Student: The target is a DUF4143 domain-containing protein from Pseudomonadota, possibly just one domain of it: MEVDFVLESTDRQLIGIEVKAAATVTHDDFRGLKKLQTLTGKRFVSGIVLHDGDQALPFGEGLWAVPFAML

The starting nanobody is: QVQLVESGGGVVQTGDSLMLSCTVSGHTSSVKIKGWFRQTPRKQREFVAAINTADGITIYGNSVKGRFTVSRDNAKNMVYLRMNSLKPEDTAVYFCAVAFRATILAFLERKYNYWGQGTQVTVSS

Structure prediction before any mutation:
């Protein structure tokens, strides 16, 4: 289980990032991020799937789909 | 005008460690992100790691997470890449690069404004 990128703060907090070249994001797209969350526990702050769509959408428990265009 | 010079490359064996250094000179106050990429002859340039110069937040590519550590020394205008548990697959030319805008998309080559010449790392089995 691996996510595409991991951001880490100086106090060891983590944000996982998956990249999806599509406009549609489903719960299955967060599979790797959910595994990272389980393995890292309280260090995990958020998981993001970056996508080609136009809306930021929550997927629960600190998980978000975020458009590339917003960044 | 920013110049970047990598050092620390070489030939090592599987399982060894190396530390790469990159000296950033010139208009360094504009630099917000310092990053590392690597290139093999047959593949696109691959993101390795980057660090935000202000807050120290790091980002790592999946192939190196847990083995490589990026760090910086703002006083010396340097960025480092400590590479542990090296594998033959890590063999590449390693480039440091800098970006003038902070972004969580530091894994994208197009975000970087200036690039070093590269240093070769060769990991033999």
């Amino acid at each position: 289980m691996e996510v595409d990128f991991v951001l880490e703060s100086t106090d060891r907090q983590l944000i996982g990032i998956e990249v999806k070249a599509a406009a549609t994001v489903t719960h299955d797209d967060f599979r790797g991020l959910k595994k990272l969350q389980t393995l890292t526990g309280k260090r995990f702050v958020s998981g993001i799937v970056l996508h080609d769509g136009d809306q930021a959408l929550p997927f629960g428990e600190g998980l978000w789909a975020v458009p590339f265009a917003m960044l | 005008q920013v110049q970047l010079v990598e050092s620390g490359g070489g030939v090592v064996q599987t399982g060894d460690s190396l530390m790469l250094s990159c000296t950033v000179s010139g208009h360094t106050s504009s630099v917000k992100i310092k990053g590392w990429f690597r290139q093999t002859p047959r593949k696109q340039r691959e993101f390795v790691a980057a660090i935000n110069t202000a807050d120290g937040i790091t980002i790592y590519g999946n192939s190196v997470k847990g083995r490589f550590t990026v760090s910086r020394d703002n006083a010396k205008n340097m960025v480092y890449l400590r590479m542990n548990s090296l594998k033959p697959e890590d063999t590449a030319v390693y480039f440091c690069a800098v970006a003038f805008r902070a972004t969580i998309l530091a894994f994208l080559e197009r975000k970087y404004n200036y690039w070093g010449q590269g240093t070769q790392v060769t990991v033999s089995s």

Tutor: The structures and binding effects here, however plausible, are computed rather than measured.

Student: Numbering sequentially along each chain, what does p.Ile57Phe do in the binder's CDR2?

Tutor: The modelled interaction gets weaker. Ile57 rests against target Ser9, whereas the Phe variant cannot be placed reliably. An aromatic ring may be too bulky here.

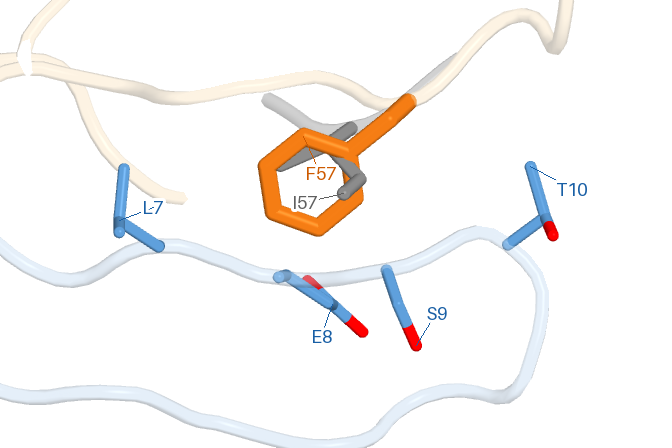
The binder's p.Ile57Phe near target Leu7, Glu8, Ser9 and Thr10, with the old side chain gray, the new one orange and target residues blue. Throughout, dashed lines are the polar contacts of just the one model drawn; the text follows the consensus of the predictions, so the two can differ.

Student: What about p.Gly56Phe, p.Thr58Met and p.Ile59Val together in CDR2?

Tutor: That trial scores below the reference, our best design so far and still the starting one. Originally, Gly56 grazes target Glu8 and Thr10, Thr58 hydrogen-bonds to Glu8's backbone, and Ile59 lies against target Phe5 and Leu7. The variant's binding position is uncertain, and no single substitution can be blamed.

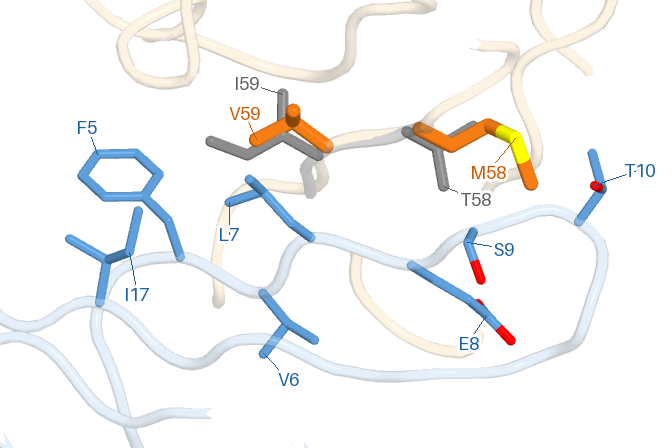
Binder substitutions p.Thr58Met and p.Ile59Val beside target Phe5 through Thr10.

Student: And p.Leu105Ile, in CDR3?

Tutor: A predicted gain, so it becomes the reference. Leu105 touches target Phe68 and Leu71, while Ile105 keeps only Leu71. The contacts don't explain the improvement.

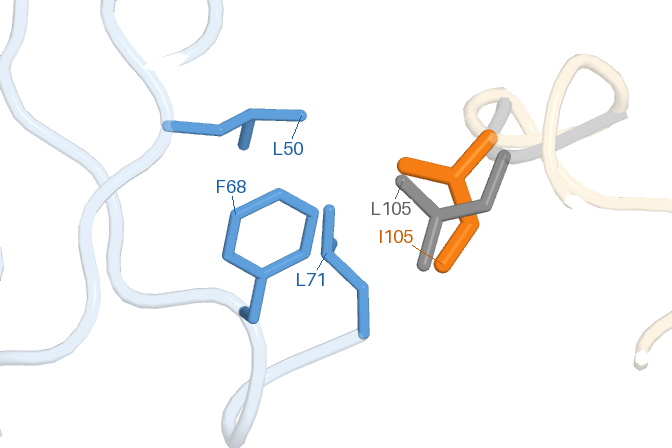
The binder's p.Leu105Ile with target Leu50, Phe68 and Leu71.

Student: How does p.Thr58Val fare in CDR2?

Tutor: It is expected to help and is carried forward. Val58 gives up Thr58's extra hydrogen bond to the backbone of target Glu8, but keeps the backbone-to-backbone one and nestles against that residue. Valine has a methyl in place of threonine's hydroxyl and suits extended strands, which may favor this pairing.

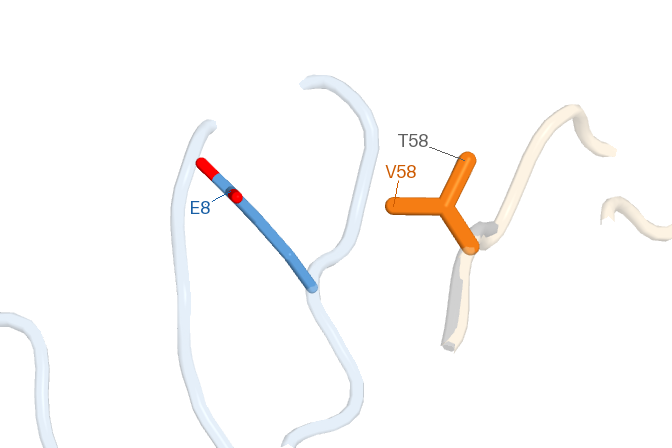
The binder's p.Thr58Val next to target Glu8.

Student: What happens with p.Phe107Met in CDR3?

Tutor: The design is much less likely to bind, by the model. Phe107 covers target Phe5, Val19 and Leu50, and with Met no dependable complex emerges. In this reference, a flexible chain apparently cannot replace the broad ring on that hydrophobic patch.

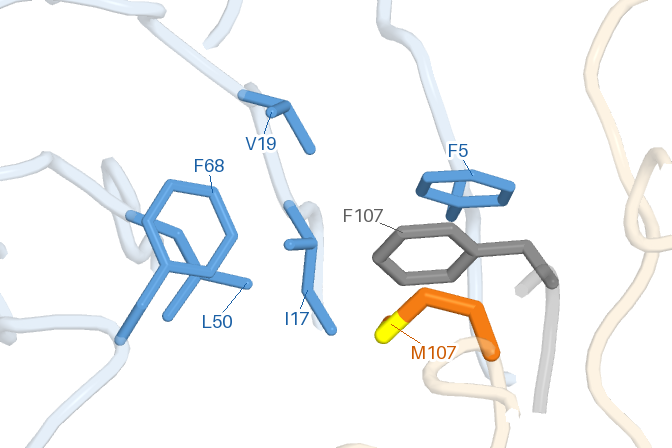
The binder's p.Phe107Met among target Phe5, Ile17, Val19, Leu50 and Phe68.

Student: What does p.Ile57Thr do?

Tutor: It scores about level with the reference, which stays. Thr57 keeps Ile57's contact with target Ser9 and adds Leu7. A smaller, more polar branched residue seems tolerated.

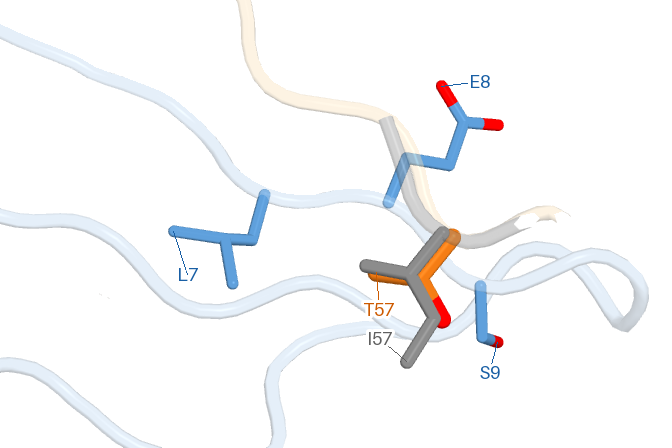
The binder's p.Ile57Thr beside target Leu7, Glu8 and Ser9.

Student: Suppose we combine p.Asp55Gln and p.Ile59Val in CDR2 with p.Ile104Tyr in CDR3?

Tutor: That brings a large predicted loss. In the reference, Asp55 just brushes target Thr10, Ile59 meets target Phe5 and Leu7, and Ile104 sits against target Leu7 and Leu71. The variant has no trustworthy placement. Altering two hydrophobic contacts around Leu7 could be costly, but the three effects cannot be separated.

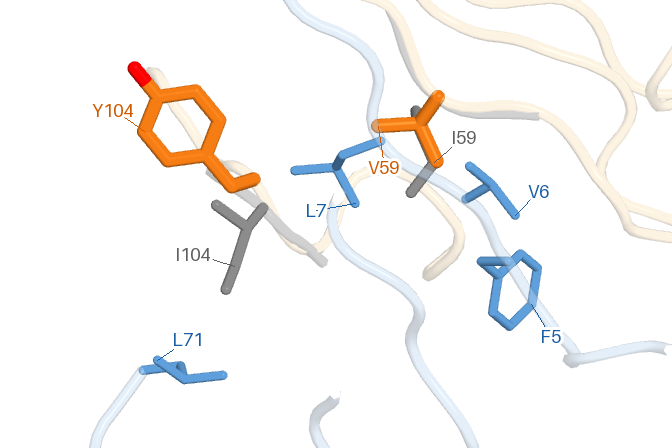
Binder substitutions p.Ile104Tyr and p.Ile59Val, overlaid on the earlier design's pose, with target Phe5, Val6, Leu7 and Leu71.

Student: And p.Gly56Glu by itself?

Tutor: The modelled interaction gets much weaker. Gly56 only skims target Glu8 and Thr10, while Glu56 presses against Thr10, so the closer contact doesn't account for the loss. Perhaps the loop needs glycine's backbone freedom, or the new negative charge sits badly near target Glu8.

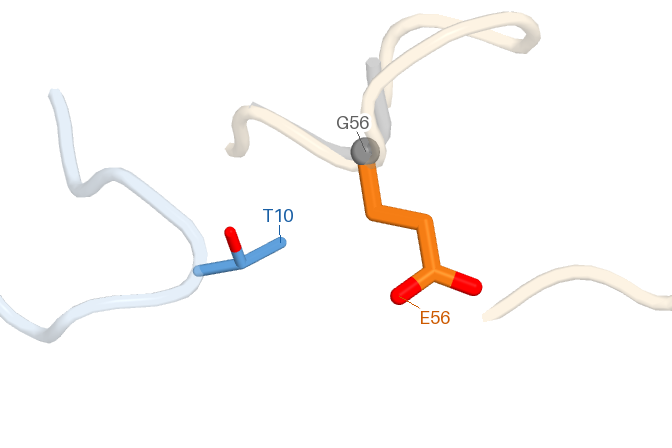
The binder's p.Gly56Glu next to target Thr10.

Student: How about p.Ile59His?

Tutor: It scores far below the reference. Ile59 fits against target Phe5 and Leu7, but the His variant finds no convincing arrangement. A polar ring is probably a poor match for those oily side chains.

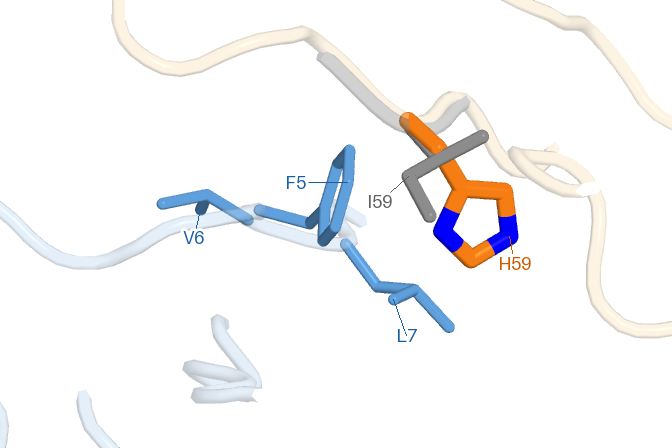
The binder's p.Ile59His, overlaid on the earlier design's pose, with target Phe5, Val6 and Leu7.

Student: What comes of p.Ile104Arg?

Tutor: It is expected to hurt badly. Ile104 contacts target Leu7 and Leu71, and with Arg the complex becomes uncertain. Putting a long, charged side chain between two leucines likely costs hydration with nothing to compensate.

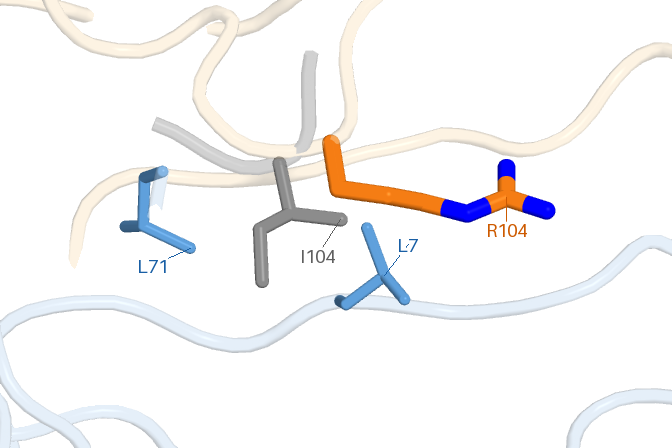
The binder's p.Ile104Arg with target Leu7 and Leu71.

Student: And p.Ile59Tyr?

Tutor: By the model, this variant is far less likely to bind. No reliable arrangement replaces Ile59's fit against target Phe5 and Leu7. Taken with histidine, this suggests that rings bearing polar groups suit the site poorly, through shape, polarity or both.

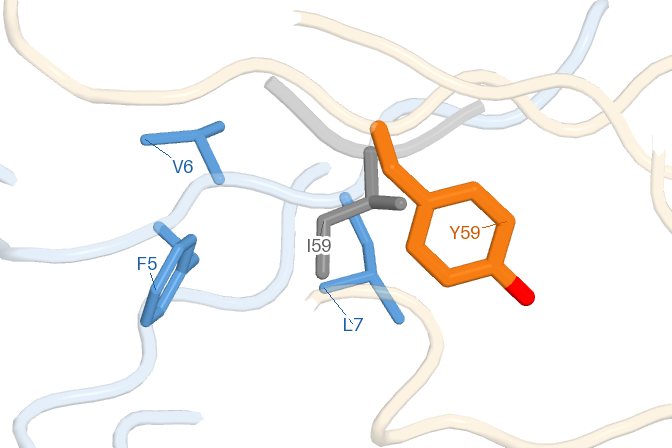
The binder's p.Ile59Tyr near target Phe5, Val6 and Leu7.

Student: What is the prediction for p.Phe107Leu?

Tutor: A large loss, leaving the reference unchanged. Phe107 spans target Phe5, Val19 and Leu50, whereas the Leu variant cannot be positioned with confidence. Like methionine, leucine is hydrophobic but smaller, so this version of CDR3 seems to depend on its ring.

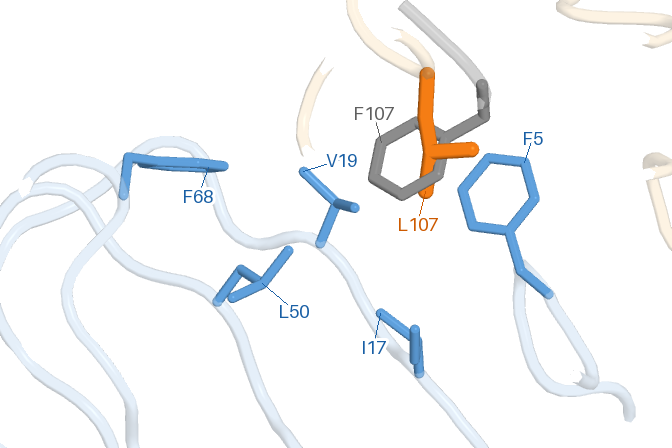
The binder's p.Phe107Leu among target Phe5, Ile17, Val19, Leu50 and Phe68.

Student: What if p.Ile57Thr, p.Ile105Phe and p.Phe107Met come together?

Tutor: The modelled interaction gets stronger, and all three enter the reference. Thr57 adds target Leu7 to the Ser9 contact. Where Ile105 reached only target Leu71, Phe105 also reaches Ile17, Ile48 and Leu50. Met107 keeps target Phe5 and trades Val19 and Leu50 for Ile17. Elsewhere, binder Ile104 gains target Ile15, binder Leu108 gains target Leu71, and binder Arg110 hydrogen-bonds to the backbone of target Phe68.

Alone, Thr57 makes no predicted difference and Met107 brings a large loss. Plausibly, Phe105 takes over as the aromatic anchor while Met107 accommodates it, though this trial cannot divide the credit.

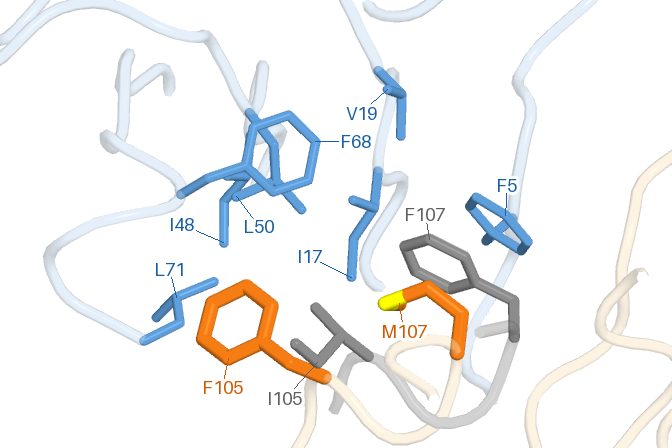
Binder substitutions p.Phe107Met and p.Ile105Phe with target Phe5, Ile17, Val19, Ile48, Leu50, Phe68 and Leu71.

Student: On that reference, what does p.Ile59Val do alone?

Tutor: It is expected to hurt. Val59 touches target Phe5, Val6 and Leu7, just as Ile59 does. However, binder Tyr60 and Asn62 lose their backbone hydrogen bonds to target Val6 and Asp4, respectively, and binder Val58 loses its packing against target Glu8. Isoleucine's extra carbon may help seat the whole segment along the target's strand.

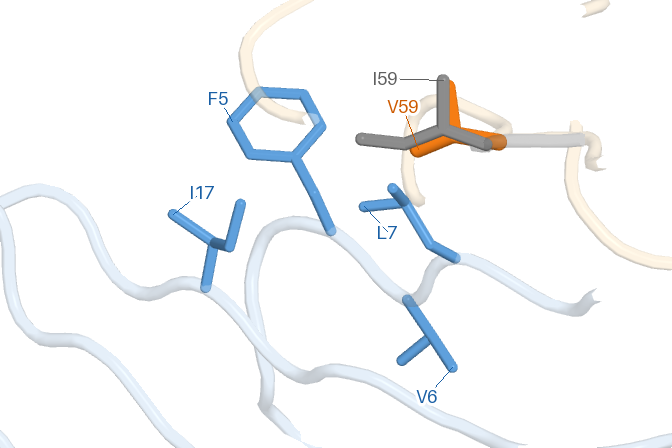
The binder's p.Ile59Val with target Phe5, Val6, Leu7 and Ile17.

Student: How does p.Thr57His compare?

Tutor: It scores well below the reference, by a large margin. Thr57 lies against target Leu7 and Ser9, while the His variant's placement is unresolved. With Phe also unfavorable and Ile and Thr comparable, this position seems to prefer compact, branched side chains to rings.

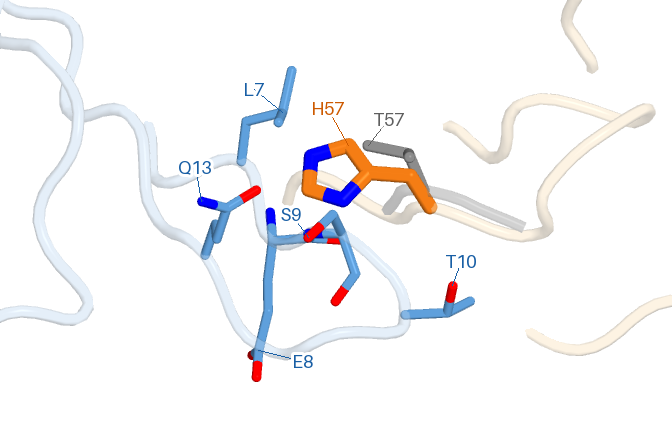
The binder's p.Thr57His, overlaid on the earlier design's pose, near target Leu7 through Thr10 and Gln13.

Student: And p.Phe105Leu?

Tutor: The predicted loss is large, so Phe105 stays. Leu105 retains target Leu71 but loses Ile17, Ile48 and Leu50. Binder Ile104 shifts from target Ile15 to Leu71, binder Leu108 loses target Leu71, and binder Arg110 loses its hydrogen bond to target Phe68. This single substitution supports the idea that the ring anchors CDR3 when Met107 is present.

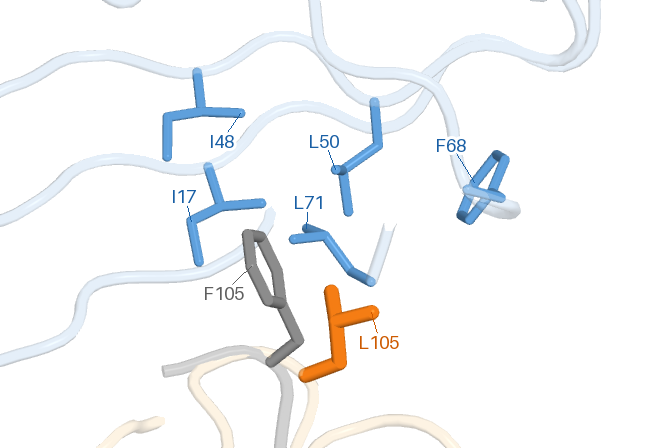
The binder's p.Phe105Leu among target Ile17, Ile48, Leu50, Phe68 and Leu71.

Student: Which design comes out best overall?

Tutor: The one carrying p.Ile57Thr, p.Thr58Val, p.Leu105Phe and p.Phe107Met relative to the start. By the model, it is far more likely to bind than the starting nanobody, and its interface is confidently predicted: QVQLVESGGGVVQTGDSLMLSCTVSGHTSSVKIKGWFRQTPRKQREFVAAINTADGTVIYGNSVKGRFTVSRDNAKNMVYLRMNSLKPEDTAVYFCAVAFRATIFAMLERKYNYWGQGTQVTVSS

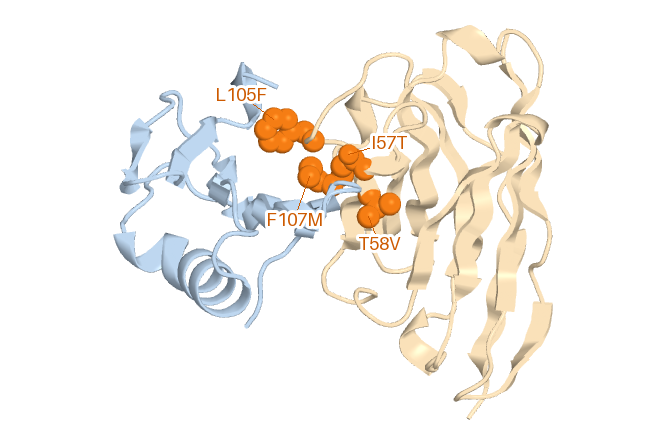
The whole final complex, with the target pale blue, the binder pale orange and side chains that differ from the start as orange spheres.

Student: So what does this target want from a binder?

Tutor: The predictions favor two features. One is backbone pairing along the target's strand, with binder Val58, Tyr60 and Asn62 bonded to target Glu8, Val6 and Asp4, respectively. Around that pairing, they favor Gly at binder position 56, Thr or Ile at 57, Val at 58, and Ile at 59 against target Phe5 and Leu7.

The other is hydrophobic coverage from CDR3: Ile104 on target Leu7 and Ile15, Phe105 on target Ile17, Ile48, Leu50 and Leu71, and Met107 on target Phe5 and Ile17. Binder Leu108 and Arg110 add contacts at target Phe68 and Leu71.

The predictions disfavor Glu at binder position 56, rings at 57 or 59, shortening Ile59, and Arg at 104. They also disfavor leaving both 105 and 107 without a phenylalanine, so those two positions are best chosen as a pair.